The binder covers a surface built mostly of loops on a DUF3471 domain-containing protein from Rhodocytophaga. A proline, a valine and two tyrosines offer nonpolar contact beside aliphatic side chains from the strands, with acidic residues and an arginine close by. The binder is a helical minibinder of 79 residues.

Target sequence: MYFPFILILLLTSSFTTSTPTNSFSGLHFFNVADVKEYEGIYSFQEDSPVRKYTITSKDNDLYGEADSYGANKLVKQAEADTFVSTSTYGSTIIFTRDGSTKKVTGLRLIIQGNTLQASRDK

Starting binder: MSVEEQIAEILSKLNPKQQEILKRILKKYPDEDFQEILVELFKKNKISVKELERLEKLLDKYPDTDAIKVLNLIFMIAN

This is the structural model for those sequences.
């Protein structure tokens, strides 16, 4: 039980109680704050301006680094799998998933109207 | 500080292989706007030998006017 359960948990936690959170919270590890599934090295196409994008996490924050140019924090957006880099020019990072396994398989980097697609390395 | 002075400062911090590649790029692309973007990229980022080799090969595919657009895209992605 997933979305209905989580809505119920959010409602019960919103106002009412100083009691511990629901002990079954471990049954639902879906949330926008669990960023470890995105970690990895993603490779762009051969002719791309950059070769790779490295995703790391620290303290449930996500960081993205193009090639070796330096990591920037990625801020989660309301859209699923969508982040915006805190870099000066900002990049939108949208992770892509396999339709059947739901595993993260790539990312799309969008900046100034340009879209770059990268595939997750194994 | 002039673009030329900034280039000299950057070169002084690079290893011989990085210097060799950067000098080839600068010779091929004398446009001051191009060199300003390249300088800014180096000032704000660490750029490995492999990244410089890749940058040179990537830029080599483009005429000078398109090369500046590619470099600017790299700069924006990196920063």
């Amino acid at each position: 039980m997933y979305f209905p359960f989580i809505l119920i948990l959010l409602l019960t936690s919103s106002f009412t109680t100083s009691t511990p959170t629901n002990s079954f919270s471990g049954l639902h590890f879906f949330n926008v704050a669990d960023v470890k599934e995105y970690e990895g090295i993603y490779s762009f196409q051969e002719d791309s301006p950059v070769r790779k994008y490295t995703i790391t996490s620290k303290d449930n924050d996500l960081y993205g680094e193009a090639d070796s140019y330096g990591a920037n924090k990625l801020v989660k957006q309301a859209e699923a799998d969508t982040f915006v880099s805190t870099s000066t020019y900002g990049s939108t990072i949208i992770f892509t998933r396999d339709g059947s396994t739901k595993k993260v398989t790539g990312l799309r980097l969008i900046i100034q109207g340009n879209t770059l697609q990268a595939s997750r390395d194994k | 500080m002039s673009v030329e002075e900034q280039i000299a400062e950057i070169l002084s911090k690079l290893n011989p292989k990085q210097q060799e590649i950067l000098k080839r790029i600068l010779k091929k692309y004398p446009d001051e706007d191009f060199q300003e973007i390249l300088v800014e990229l180096f000032k704000k980022n660490k750029i490995s030998v492999k990244e410089l080799e890749r940058l040179e090969k990537l830029l080599d595919k483009y005429p000078d006017t398109d090369a500046i657009k590619v470099l600017n895209l790299i700069f924006m992605i990196a920063n």

All structures and effects on binding described here come from a predictive model, not from laboratory measurement.

At the start, binder helix 5 supplies most of the nonpolar contact, laying L73 through A78 against target residues that include P49, Y69, Y89 and I111. Helix 4 meets the target's D47 to R51 loop and S68 with mainly charged side chains, while binder loop residues N45 and I47 rest on target Y69. Each step makes one or two replacements in the running best, initially this design.

N45->R registers as a possible neutral change in predicted affinity. The arginine still rests on target Y69 and adds a hydrogen bond to its backbone, but binder E51 loses contact with target D67 and a bond to the S68 backbone. These changes may cancel, and the running best stands.

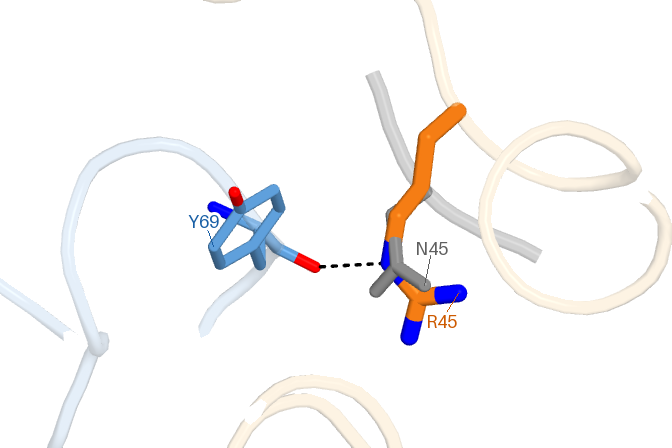
Binder N45->R beside target Y69, with the old side chain in gray, the new one in orange and target residues in blue. The close-ups each come from a single predicted structure, whose polar contacts are dashed; the text counts only contacts that most of the models share.

Adding K46->N to the binder should leave predicted binding about the same. This loop lysine only grazes target S68 and Y69, and asparagine grazes S68 alone, so little seems to be at stake. The replacement is not kept.

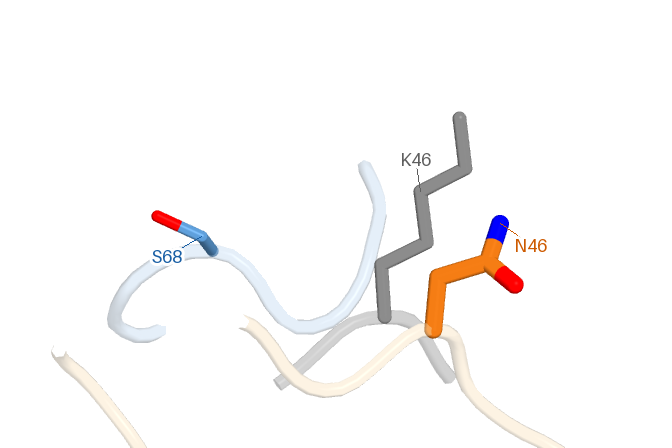
Binder K46->N near target S68.

The binder bearing K46->P + I77->E is predicted to fall far below the running best, and the model cannot place it reliably. Binder I77 had nestled against target V50, L109 and I111, where burying a carboxylate would probably be costly. Proline may also distort the binder loop, so neither replacement can be blamed alone. Both are dropped.

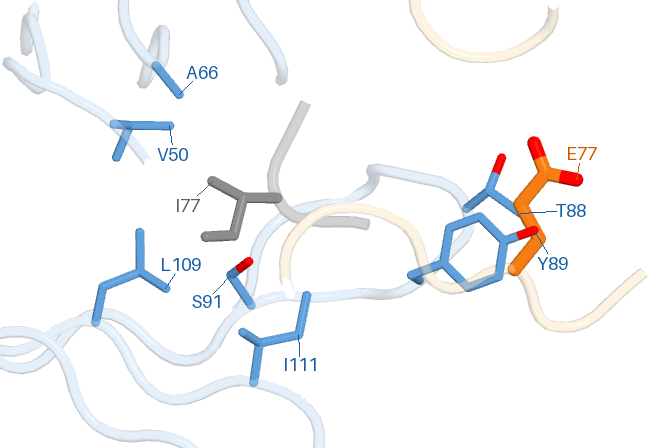
I77->E, superimposed on the earlier design's pose, among target residues including V50, L109 and I111.

In this model, E51->D + R54->F appears to leave the binder better at binding the target. Both sit in helix 4. Binder R54 had hydrogen-bonded to the target backbone from S48 to V50, but held its positive charge near target R51. Phenylalanine gives up those bonds, removes the repulsion and lies against target P49, V50 and R51. Binder D51 gains a salt bridge to target R51 and keeps a hydrogen bond to S68, though it remains near the like-charged D67. Better charge matching plausibly contributes, and the pair enters the running best together.

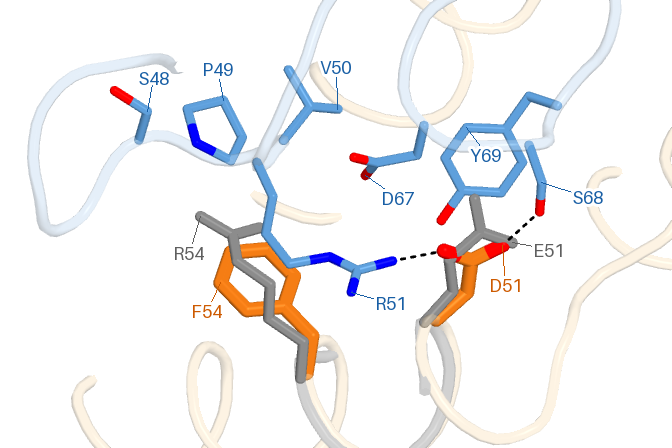
E51->D + R54->F with target S48 to R51 and D67 to Y69.

The model says D51->T + L73->N greatly weakens the interface, leaving no dependable bound arrangement. Threonine cannot form the salt bridge to target R51, and asparagine puts a polar amide where helix 5 had leucine against target P49 and N114. Either loss could matter, and the pair is discarded.

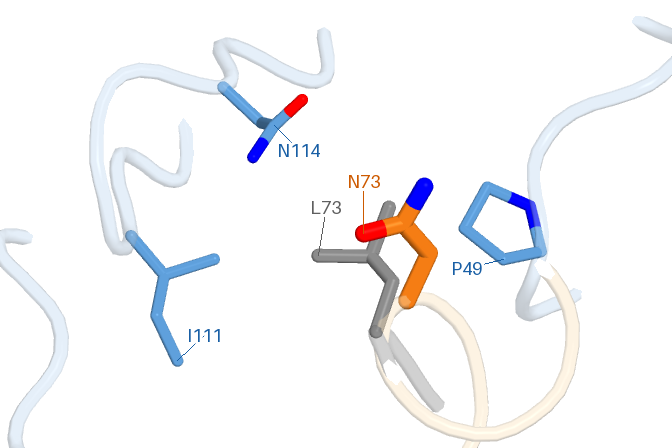
L73->N, overlaid on the earlier design's pose, near target P49, I111 and N114.

Think of M76->P + A78->I as a large downgrade to predicted binding. Binder M76 had touched target Y89 and Q112, and A78 had sat against Y69. Proline may disrupt helix 5, and isoleucine may be too bulky for the alanine's place, but there is no trustworthy complex in which to check either idea. Neither is retained.

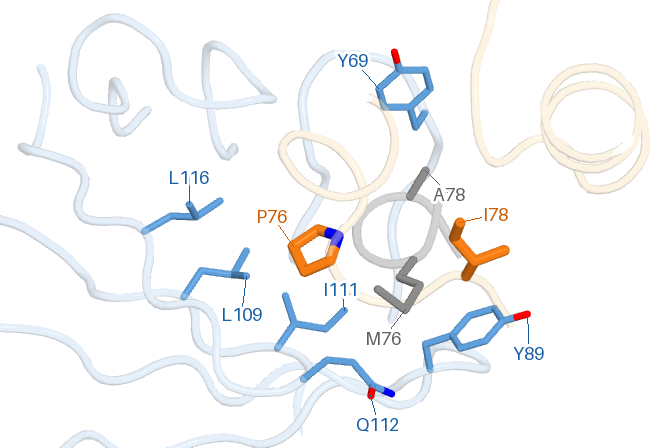
M76->P + A78->I, set onto the earlier design's pose, with target residues including Y69, Y89 and Q112.

L73->K + I74->Y raises a flag for a possible large loss of predicted affinity, and the binder's placement becomes uncertain. Both original helix 5 residues had pressed on target P49, with I74 also reaching Y69. A charge and a larger ring probably suit this nonpolar contact poorly, although their effects cannot be separated. The running best is unchanged.

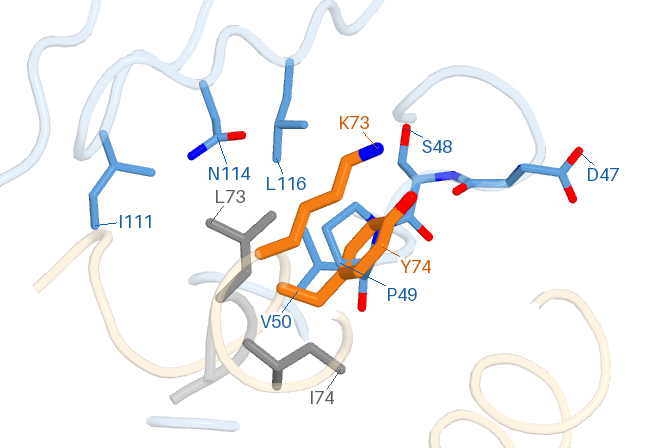
L73->K + I74->Y, superimposed on the earlier design's pose, near target residues including P49, V50 and N114.

Adding F54->Q + L73->I should make binding weaker, by the model's estimate. Binder I73 keeps leucine's contacts with target P49 and N114, whereas Q54 retains target R51 but loses P49 and V50. This suggests that the missing ring matters, though a beta-branched residue in helix 5 may carry its own cost. The pair is set aside.

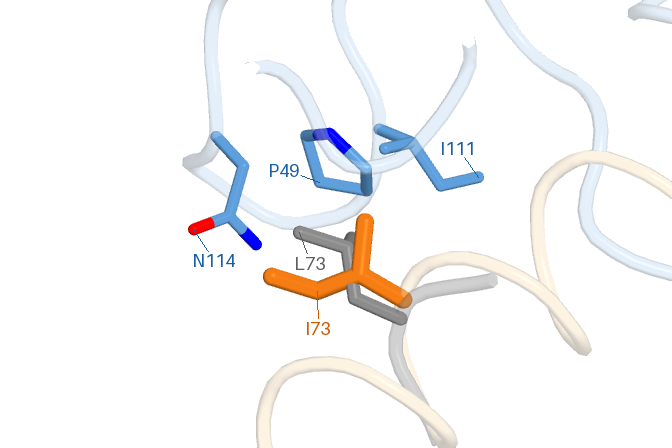
L73->I beside target P49, I111 and N114.

The binder bearing K46->N, now in the presence of D51 and F54, is predicted to perform like the running best. Either side chain only brushes target S68 and Y69. Elsewhere, binder K61 gains a salt bridge to target E46 and binder Y62 a hydrogen bond to the target D47 backbone, without evident benefit. Lysine stays.

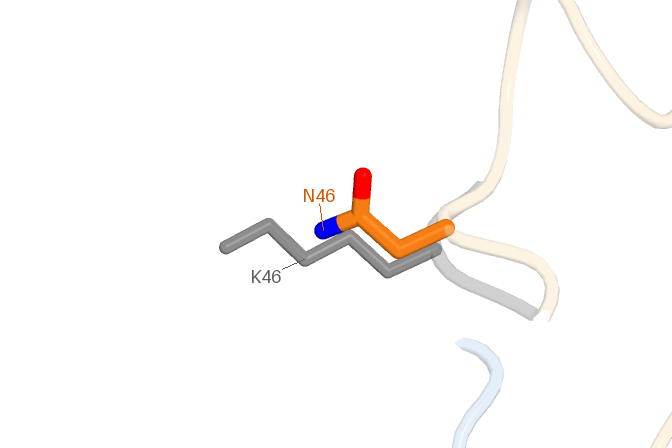
Binder K46->N, with no target residue near enough to be drawn.

In this model, D51->F + L58->N appears to leave the binder far worse at binding. In helix 4, F51 trades the bonds to target R51 and S68 for contact with Y69, and N58 loses leucine's hold on target P49. The binder shifts, and its N45 and I47 leave target Y69. Losing two footholds on one helix may explain the decline, and neither replacement is kept.

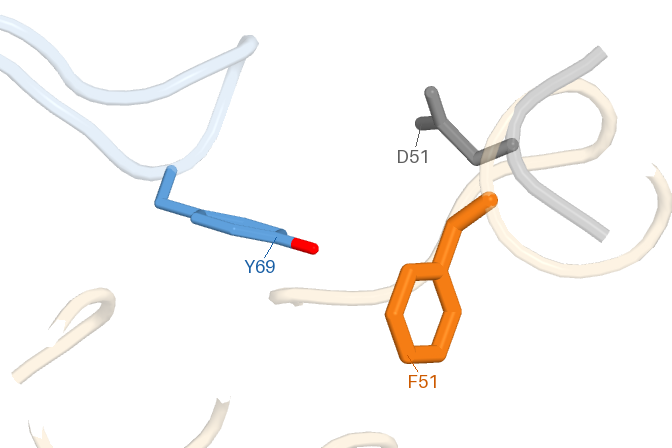
D51->F beside target Y69, with the old binder superimposed on the new pose.

The model says L41->N + A78->R sharply weakens the interface. Binder L41, in helix 3, had leaned on target Y69, and asparagine makes no lasting contact. Binder R78 gains a salt bridge to target D67 and a hydrogen bond to Y69, but approaches the positive R51. Binder I47 also loses target Y69, and binder F54 loses target V50. Lost packing and repulsion seem to outweigh the new bonds, and the pair is dropped.

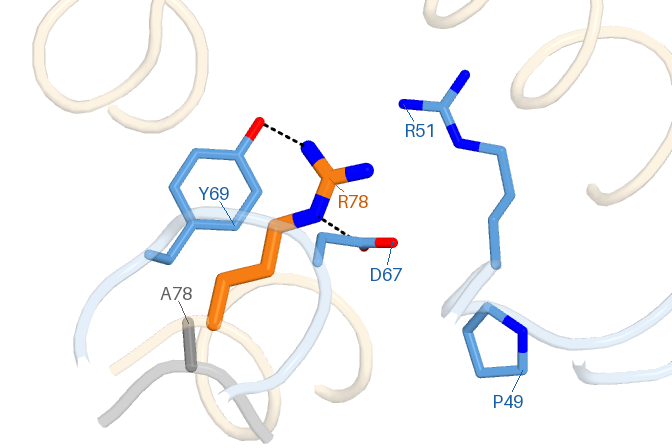
A78->R among target P49, R51, D67 and Y69.

Think of L58->Y as a large upgrade to predicted binding. Leucine at this helix 4 position had reached only target P49. Tyrosine spreads along D47, S48 and P49 and hydrogen-bonds to the D47 backbone, so its ring and hydroxyl seem well matched to a loop offering both nonpolar surface and backbone partners. Around it, binder K61 pairs with target E46, binder Y62 meets target D47, and binder K46 bonds to the target Y69 backbone, while binder N45 and I47 release Y69. This single replacement joins the running best.

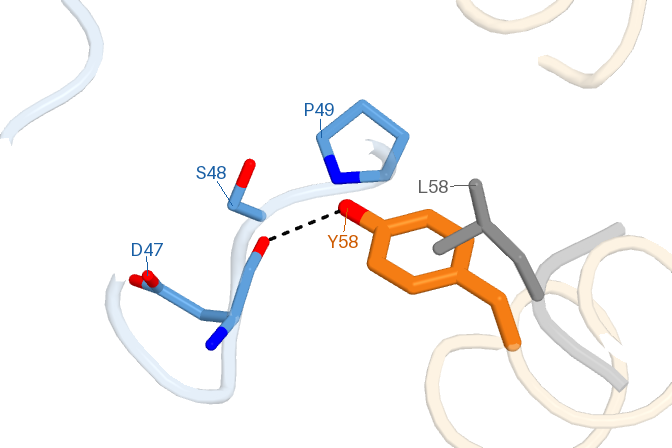
L58->Y alongside target D47, S48 and P49.

F54->Y + Y62->K is flagged for a possible loss of predicted affinity. Binder Y54 adds a hydrogen bond to the target S48 backbone, but K62, in the loop after helix 4, scarcely reaches target D47, where tyrosine had rested. Binder Y58 also loses its bond to the D47 backbone, and binder K61 its bridge to target E46. A looser hold on this acidic stretch may outweigh the gain. Neither replacement is carried forward.

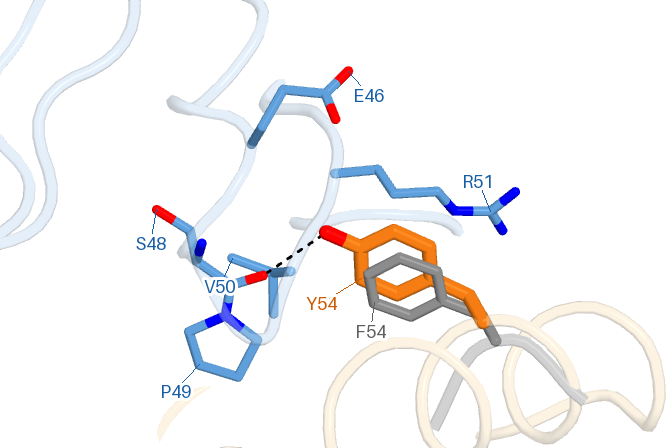
F54->Y with target E46 and S48 to R51.

Adding S12->K + K46->N is expected to make binding tighter, and the pair enters the running best. Position 12, in helix 1, has no stable target contact before or after. Binder N46 gives up lysine's hydrogen bond to the target Y69 backbone, but binder N45 takes up such a bond and, with L41, settles against Y69. The contacts do not clearly explain the gain. K46->N alone was neutral in earlier backgrounds, and neither replacement is isolated in this one.

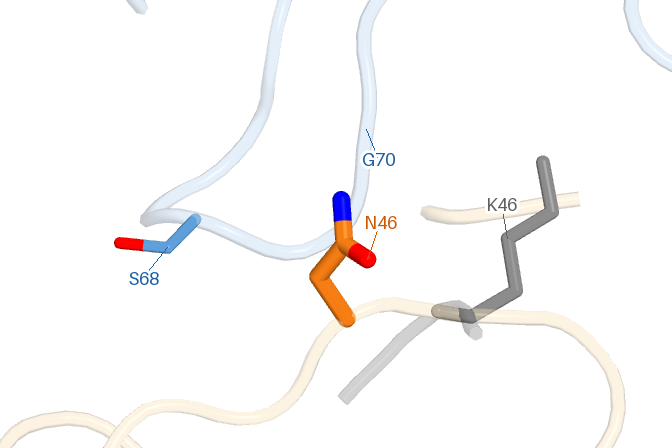
K46->N near target S68 and G70, with the old binder overlaid on the new pose.

The binder bearing F75->M is predicted to underperform the running best. The helix 5 phenylalanine lies against target Y89, which methionine hardly reaches. A flexible chain probably substitutes poorly for contact between two rings, and although other contacts come and go, they do not appear to compensate. Phenylalanine stays.

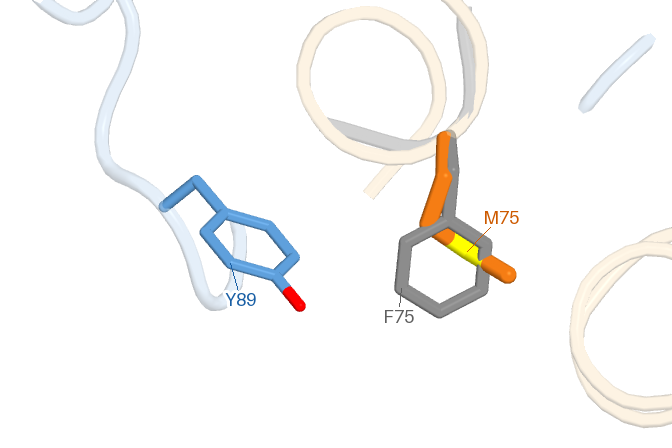
F75->M beside target Y89.

In this model, K50->D appears to leave the binder no better or worse at binding. Reversing a helix 4 charge near target R51 might seem useful, but both side chains only skim that arginine, perhaps too lightly to matter. A new backbone hydrogen bond between binder N46 and target Y69 brings no clear advantage, and the replacement is not kept.

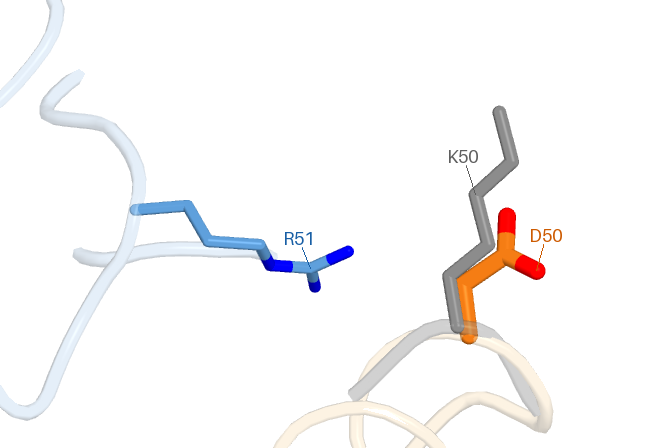
Binder K50->D near target R51.

The best design overall carries S12->K + K46->N + E51->D + R54->F + L58->Y. It is predicted to bind far better than the starting design, and its interface is modelled with confidence.

Final binder: MSVEEQIAEILKKLNPKQQEILKRILKKYPDEDFQEILVELFKKNNISVKDLEFLEKYLDKYPDTDAIKVLNLIFMIAN

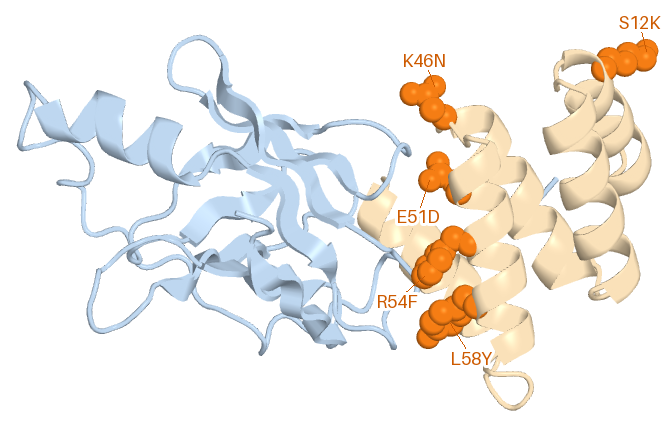
The whole final complex, with the target in pale blue, the binder in pale orange and side chains that differ from the start as orange spheres.

The predictions favor a binder that covers the target's D47 to R51 loop with aromatic side chains from helix 4. Tyrosine at 58, combining packing with a backbone hydrogen bond, has the clearest individual support. Phenylalanine at 54 and aspartate at 51 are favored as a pair, the ring covering target P49, V50 and R51 while the carboxylate answers the arginine's charge.

On helix 5, the predictions favor keeping the nonpolar face: binder L73 and I74 on target P49, an aromatic F75 together with M76 on target Y89, I77 against the target's strand leucines, and a small A78 beside target Y69. Binder L41, N45 and I47 also gather around that tyrosine. The changes to avoid, judged mostly from paired replacements, are charged or polar groups at these nonpolar contacts, proline in helix 5, extra bulk at 74 or 78, and positive charge close to target R51. An added hydrogen bond or salt bridge does not by itself improve predicted binding, particularly when existing packing is lost.